Tuning a nanobody against a fungal LEA-2 domain protein

The starting design is a 113-residue nanobody that meets its target with all three CDR loops and part of its framework. The target is a late embryogenesis abundant protein LEA-2 subgroup domain-containing protein from the Physalacriaceae.

Target sequence: MLFGSLFLSLVALVSGTQTSSTGEPVVDLSIGPISNITVDISLKSLINNLVDVSFTVTNFIPAELTLDRIVTSAGVNNTVYASLDHNFTQPLVIPFFGHENTGIIQNVALTQGALASLEIVPLKYLDVFNTTMYLRWGTVSGANGIPWNHTVTQSDVSTTYKLALGKEDAP

Starting nanobody: DVQLQASGGGSVQAGGSLRLSCVASQNIFDDNLMGWYRQVPGSQRERVALIAQEYTEYAGSVEGRFTISRDNAKNSIYLQMNNLKPEDSAVYYCRAGIDRVYWGQGTQVTVSS

Backbone model:
Amino acid sequence: MLFGSLFLSLVALVSGTQTSSTGEPVVDLSIGPISNITVDISLKSLINNLVDVSFTVTNFIPAELTLDRIVTSAGVNNTVYASLDHNFTQPLVIPFFGHENTGIIQNVALTQGALASLEIVPLKYLDVFNTTMYLRWGTVSGANGIPWNHTVTQSDVSTTYKLALGKEDAP
Amino acid sequence: DVQLQASGGGSVQAGGSLRLSCVASQNIFDDNLMGWYRQVPGSQRERVALIAQEYTEYAGSVEGRFTISRDNAKNSIYLQMNNLKPEDSAVYYCRAGIDRVYWGQGTQVTVSS
Repeated sequence: MLFGSLFLSLVALVSGTQTSSTGEPVVDLSIGPISNITVDISLKSLINNLVDVSFTVTNFIPAELTLDRIVTSAGVNNTVYASLDHNFTQPLVIPFFGHENTGIIQNVALTQGALASLEIVPLKYLDVFNTTMYLRWGTVSGANGIPWNHTVTQSDVSTTYKLALGKEDAP
Repeated sequence: DVQLQASGGGSVQAGGSLRLSCVASQNIFDDNLMGWYRQVPGSQRERVALIAQEYTEYAGSVEGRFTISRDNAKNSIYLQMNNLKPEDSAVYYCRAGIDRVYWGQGTQVTVSS
């Protein structure tokens, strides 16, 4: 058995996800890698429709994952409220069966506008639509690894909103 | 408990104007979202205008004709509706809050052709 083929098979089996026809793992719906979304909405956000976000990425496979880029959109009831295309200048290294927080990702666009986006704050969740994670699996402290583009859709991801809309919160 | 009291609805001919008022029982304007919504029977309630701090947004169908404003001293928001059209006929509701949301009672706007 080729090293790569065995490794991919083990990854799919342990992660509890389906493997695509190309041998790449597929992660679906109710158990997904993205959790604990935090959205920072400031007074400046009301002008420029940009917010800062962070979230946790969980690795469900028996190999280190390194995340180089994420392209995602999120929202409610099939309406996109935020979109993001982020290249990690320091790639996010996620340990074997571990998790890691992205840190603050700045200037995430609010596609419905900042005021309309405040309407969904009481829901305390976001759905994650058509997310592509540009990963390398089998990395060693973020080095080397095999490229893997992983597409995810998740529902009902717990979301915390931090609101700084008062004058004393201006930069 | 924030209570909202909406008023100013009525009947008007197309091309006319109306001004809606919504008075809050407490100071709600700092760090909060306020707005006007409308509903025609059988349809979902739709966003008309929003205001937070000094920033406003409008539904495309009313932009340029309607103006949302607020008066912090009176704990009030307003909707100035100009150049009214029959399709603006609806029950109008005010809303306040972000985390905890309060609704006013509706006020009927009827625009005859």

Numbering runs sequentially along each chain, with no antibody scheme. All structures here are computed, and each outcome comes from comparing predicted interfaces rather than from a measurement.

At the centre, the nanobody's L33 and L50 rest against a target helix carrying L115, L118 and E119. That glutamate takes a hydrogen bond from framework Y37 and forms a salt bridge with framework R47. On one side, CDR2 reaches the target's L43, L46 and I47. On the other, CDR3 covers the target's V121, P122 and L163 and pairs with its K124.

Trial 1. L33P replaces a CDR1 leucine that lies against the target's L115, L118 and E119. The variant is a far poorer predicted binder than the start, and it cannot be placed on the target with confidence. Proline probably gives up central packing and may also distort the backbone.

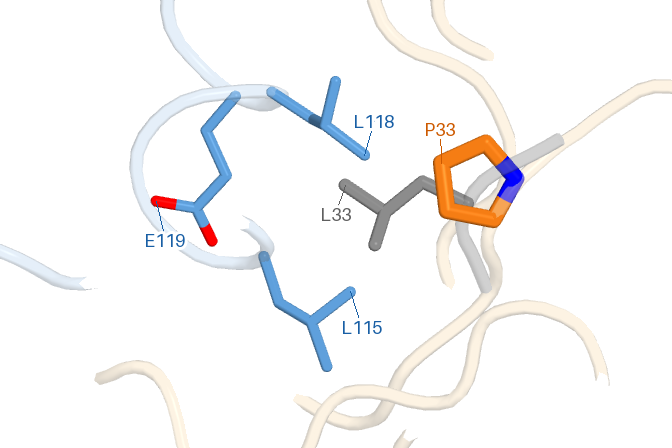
L33P is overlaid on the earlier pose, with the old side chain in gray, the new one in orange and target L115, L118 and E119 in blue. Only one of the repeated predictions is pictured each time, with dashes for its possible hydrogen bonds; some don't hold up in repeat predictions, and the text doesn't count them.

Trial 2. L50F puts an aromatic ring where a CDR2 leucine meets target L115. It comes out far behind the start in the prediction. No reliable pose emerges, and the rigid ring may simply be too bulky to fit against the helix.

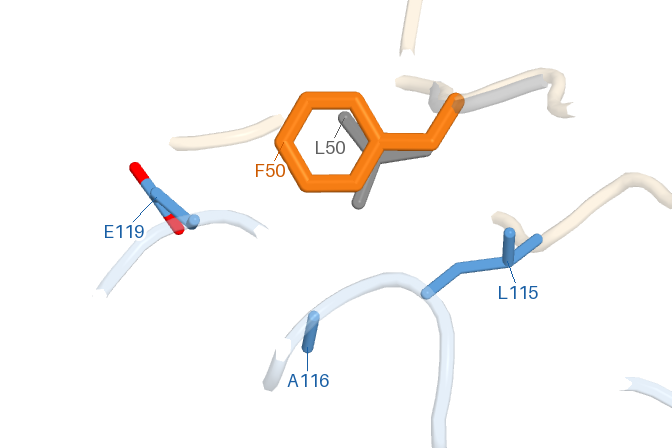
L50F is shown beside target L115, A116 and E119.

Trial 3. I98T exchanges a CDR3 isoleucine, which touches target L118, V121 and L163, for the smaller, more polar threonine. The substitution is expected to help, and this variant becomes the running best. Threonine keeps those contacts. Elsewhere, binder D31 gains a hydrogen bond to the backbone of target L165 and binder Q53 packs against that leucine, while binder R95 leaves target E119. A small, partly polar side chain may let the loops settle differently.

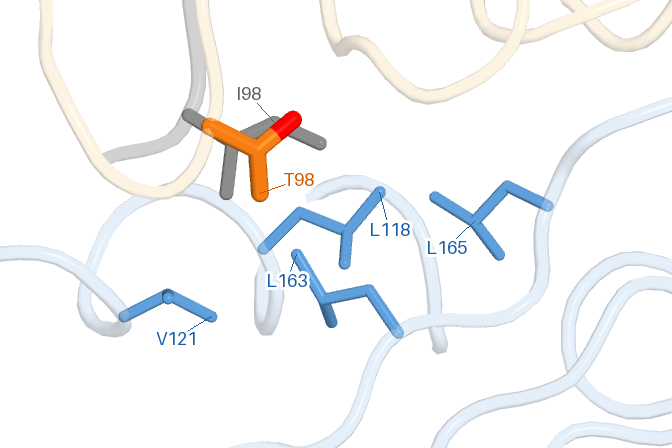
I98T is shown among target L118, V121, L163 and L165.

Trial 4. T56N changes a CDR2 threonine that only grazes target L115. The prediction is essentially level, so the running best stays. Asparagine finds no lasting contact, and binder D31 loses its hydrogen bond to target L165, which suggests that neither this position nor that bond is decisive.

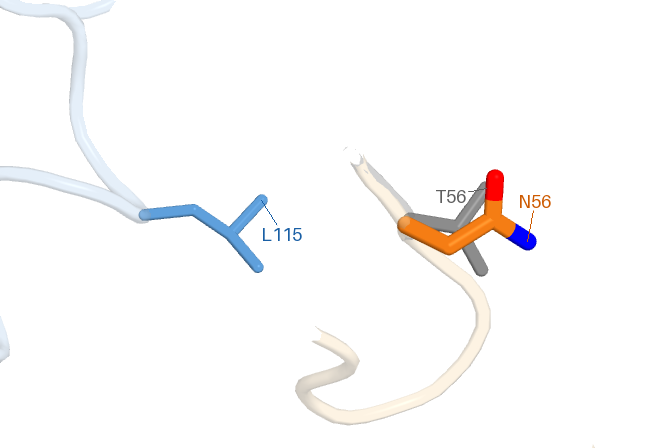
T56N is shown near target L115.

Trial 5. T98L puts leucine in place of the binder's new threonine, against target L118, V121 and L163. This is predicted to destabilize the complex greatly. Leucine still touches L118 and L163 but misses V121. Its shape and lack of a hydroxyl may both count, since the lost contact seems too little to explain the drop.

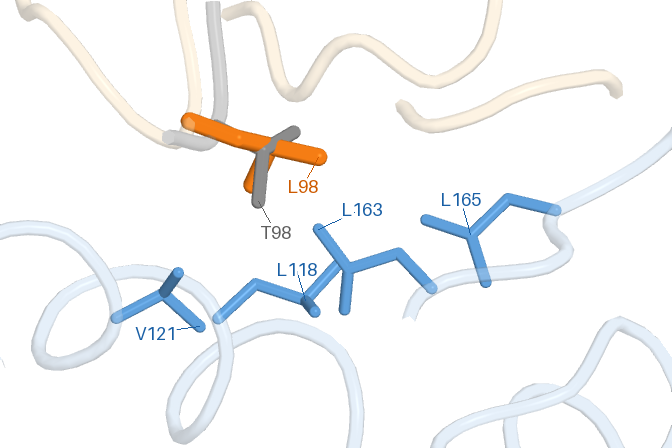
T98L is shown with target L118, V121, L163 and L165.

Trial 6. E57N shortens and neutralizes a CDR2 glutamate that, in the running best, just brushes target L115 and A116. The variant falls far behind in the prediction. Asparagine packs against L115, but target L165 loses its hydrogen bond with binder D31 and its packing with binder Q53. The shorter side chain may shift how the nanobody sits.

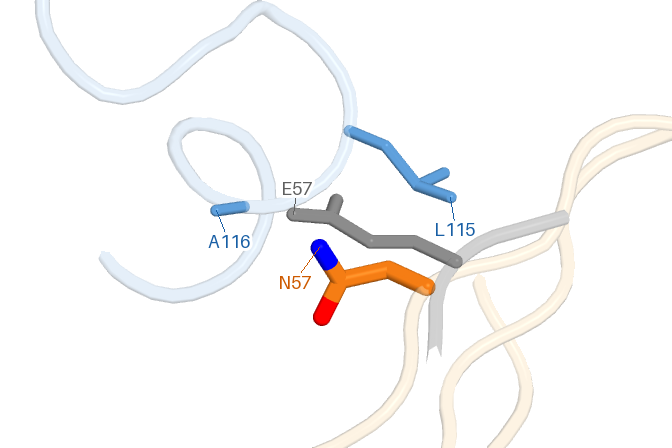
E57N is shown next to target L115 and A116.

Trial 7. D99L swaps the CDR3 aspartate that forms a salt bridge with target K124 for leucine. It is expected to hurt badly, and the model finds no dependable arrangement of the two proteins. Leucine cannot pair with lysine's charge, so the bridge is likely an important anchor.

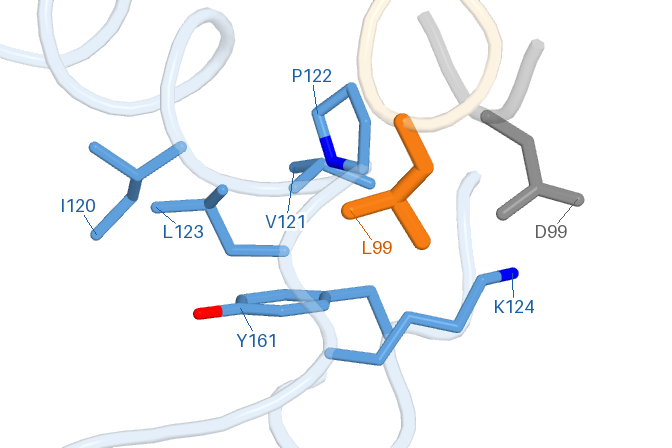
D99L is overlaid on the earlier pose, near target V121, P122 and K124.

Trial 8. E57Y brings a tyrosine to the binder position where glutamate lightly touches target L115 and A116. The result is a much poorer predicted binder, with no trustworthy pose to inspect. Tyrosine and asparagine both lack glutamate's charge and flexible reach, which may be what this position needs.

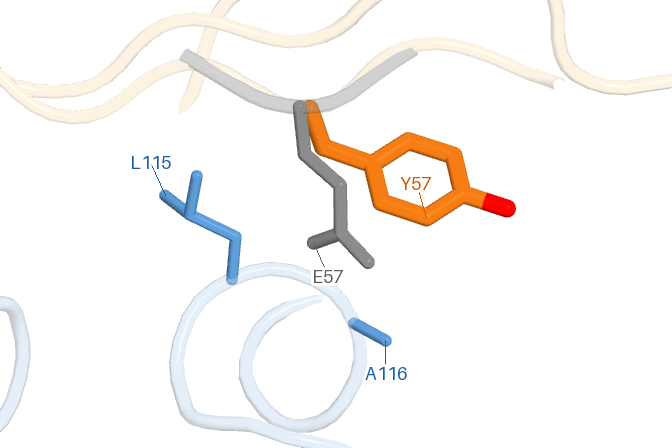
E57Y is overlaid on the earlier pose, beside target L115 and A116.

Trial 9. Q53N shortens a CDR2 glutamine that touches target L43, L46 and L165 and hydrogen bonds to the L165 backbone. Predicted binding is about the same, and the running best keeps glutamine. Asparagine holds the hydrogen bond and the L43 contact, so the remaining packing appears dispensable.

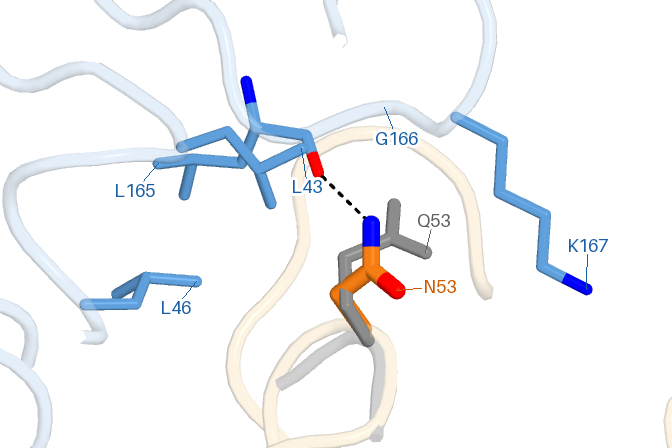
Q53N is shown with target L43, L46, L165, G166 and K167.

Trial 10. Y55W enlarges the CDR2 ring that rests on target L46 and I47. The prediction puts it far behind the running best and leaves its placement uncertain. Tryptophan's double ring is plausibly too large for a spot that suits a single one.

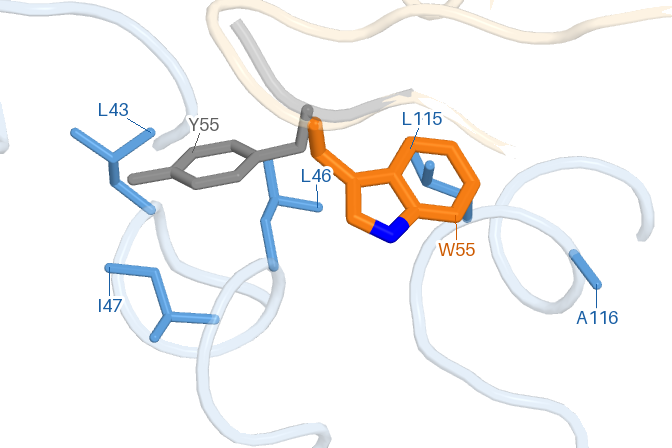
Y55W is overlaid on the earlier pose, near target L43, L46 and I47.

Trial 11. A52Y adds a large ring to a CDR2 alanine that scarcely reaches target L46, L115 and L118. The substitution is predicted to destabilize the complex. Tyrosine does contact target L46, L115 and L165, and binder R47 and E57 gain contacts with the central helix. However, binder D31 loses hydrogen bonds to the backbone of target L165 and G166, and binder Q53 leaves target L43. The ring may overfill the space.

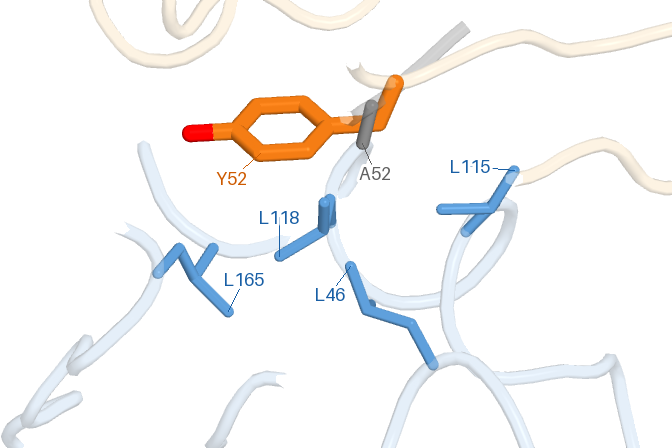
A52Y is shown among target L46, L115, L118 and L165.

Trial 12. L50S trades the binder leucine on target L115 for a small polar residue. This makes a poorer predicted binder. Serine hardly reaches L115, and although binder A52 now rests on target L46, that apparently does not repay the lost hydrophobic contact.

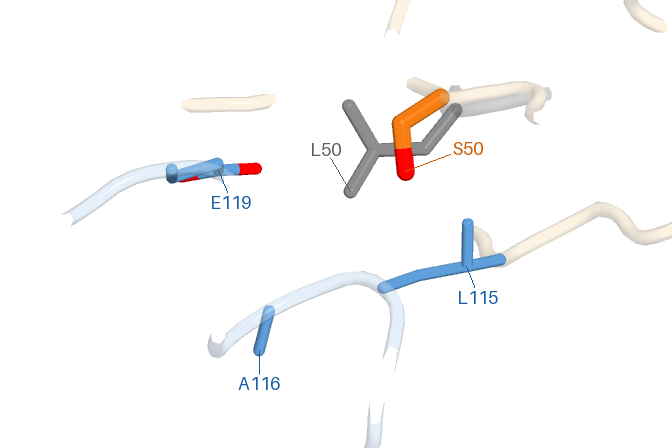
L50S is shown beside target L115, A116 and E119.

Trial 13. T98V replaces the hydroxyl of the binder's threonine with a methyl group, next to target L118, V121 and L163. The variant comes out far behind in the prediction. Valine touches the same residues, so the contacts do not explain the result. Because the two side chains are so alike in shape, the hydroxyl probably matters, though no target partner for it is evident.

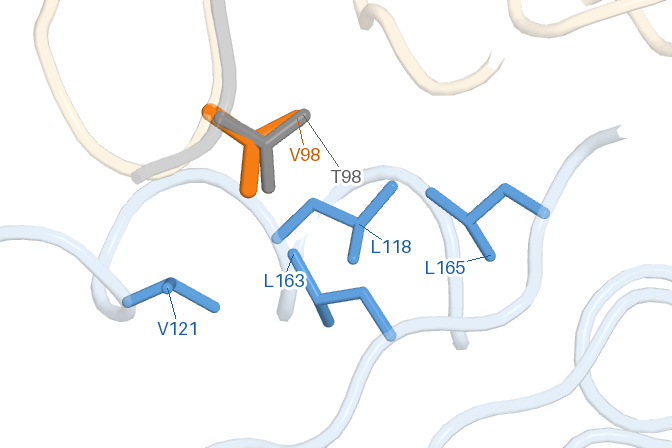
T98V is shown with target L118, V121, L163 and L165.

Trial 14. A52L extends the binder alanine that skims target L46, L115 and L118 into a leucine. It is predicted to stabilize the complex, and it joins I98T in the running best. Leucine packs against target L46 and L115, binder L33 gains contact with target L115, and binder R47 with target A116 and E119. Binder D31 and Q53 lose the same contacts as with A52Y, so those losses do not explain tyrosine's result. More likely, leucine fills the hydrophobic gap without crowding it.

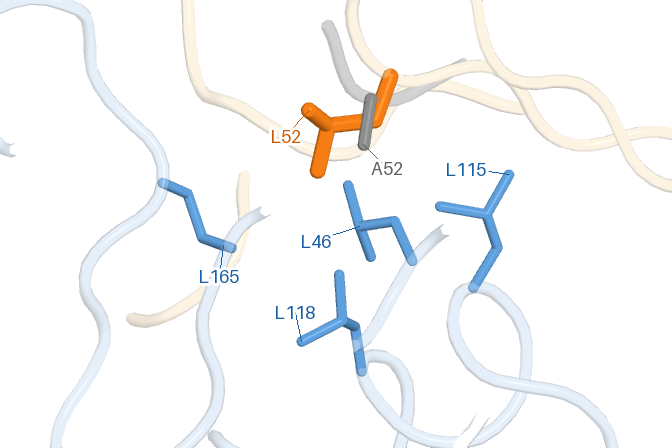
A52L is shown among target L46, L115, L118 and L165.

Trial 15. L50R introduces arginine where the binder's leucine now touches target L115 and A116. This is expected to hurt severely, and no convincing pose is found. Burying a long, charged side chain against nonpolar surface is probably costly.

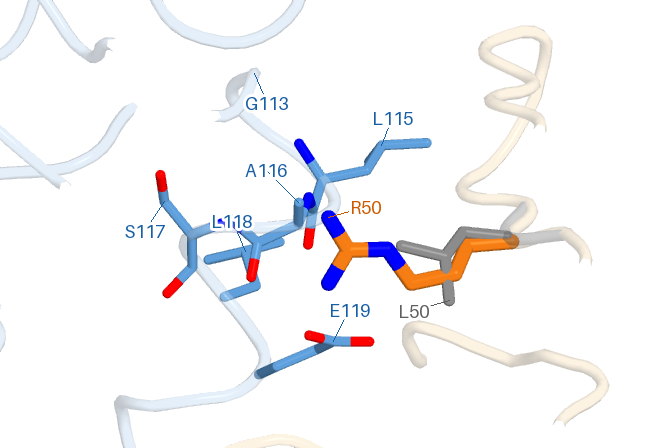
L50R is overlaid on the earlier pose, near target L115, A116, L118 and E119.

Trial 16. Y55F removes the hydroxyl from the binder tyrosine lying on target L46 and I47. The prediction hardly moves, and the running best retains tyrosine. Phenylalanine keeps the same contacts, suggesting that the ring does the work.

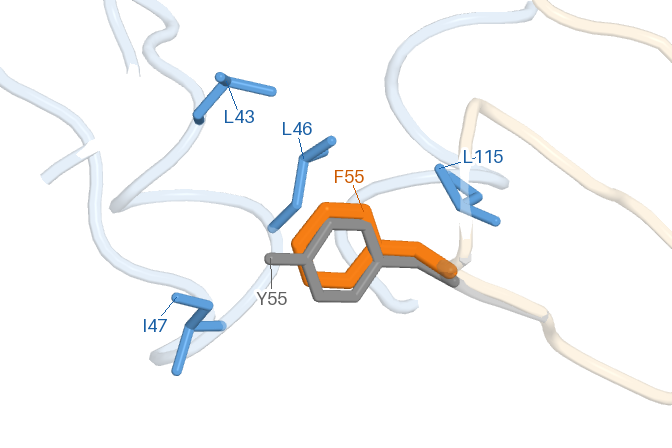
Y55F is shown with target L43, L46, I47 and L115.

Trial 17. E57K reverses the charge of the binder glutamate, which by now touches target G113 and L115 and hydrogen bonds to the backbone of target A114, L115 and A116. The variant is a better predicted binder and becomes the running best. Lysine simply packs against target A116, which binder R47 and L50 no longer do. These contacts do not explain the gain. Lysine remains long, flexible and charged, and its positive charge may suit a helix that carries the target's E119.

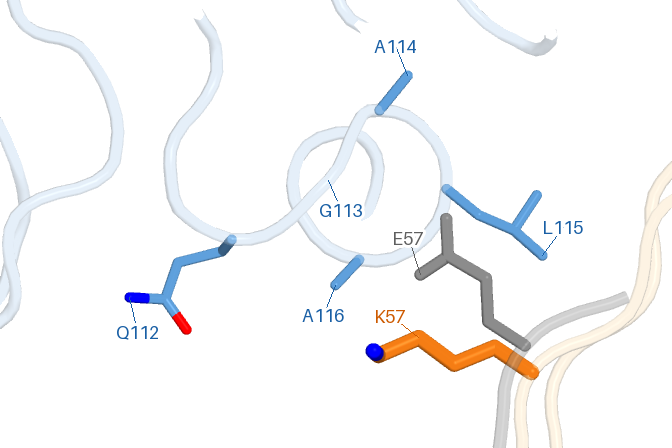
E57K is shown beside target Q112, G113, A114, L115 and A116.

The best design overall is A52L+E57K+I98T, a far better predicted binder than the start, with a confidently modelled interface.

Final nanobody: DVQLQASGGGSVQAGGSLRLSCVASQNIFDDNLMGWYRQVPGSQRERVALILQEYTKYAGSVEGRFTISRDNAKNSIYLQMNNLKPEDSAVYYCRAGTDRVYWGQGTQVTVSS

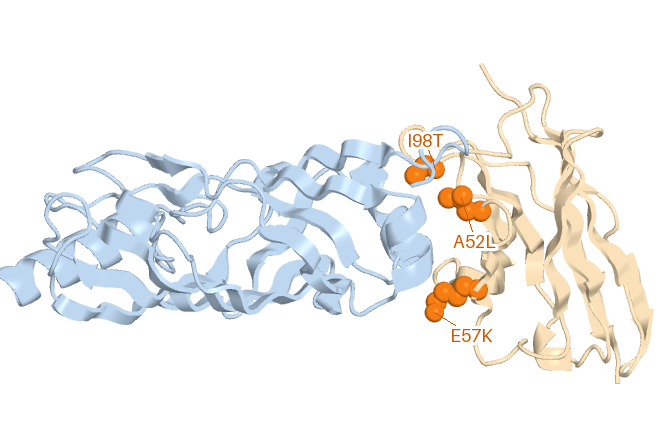
The whole final complex is shown with the target in pale blue, the binder in pale orange and the side chains that differ from the start as orange spheres.

The predictions favor a binder that covers the target's L46, L115 and L118 with medium-sized aliphatic side chains, here leucines at binder positions 33, 50 and 52. A single aromatic ring at binder position 55, tyrosine or phenylalanine, suits target L46 and I47. Around this core, the favored designs give the target's charges partners: binder Y37 and R47 for target E119, although neither was varied, and binder D99 for target K124.

Elsewhere on the binder, the predictions prefer threonine at 98 to isoleucine, leucine or valine, and a long charged residue at 57, with lysine ahead when L52 is present. Either glutamine or asparagine at 53 can reach the backbone of target L165. The choices to avoid are proline at 33, aromatic, charged or small polar replacements at 50, tyrosine at 52, tryptophan at 55, asparagine or tyrosine at 57, and leucine in place of the acid at 99. Although the site is largely hydrophobic, predicted binding appears to depend more on fit than on added hydrophobic bulk.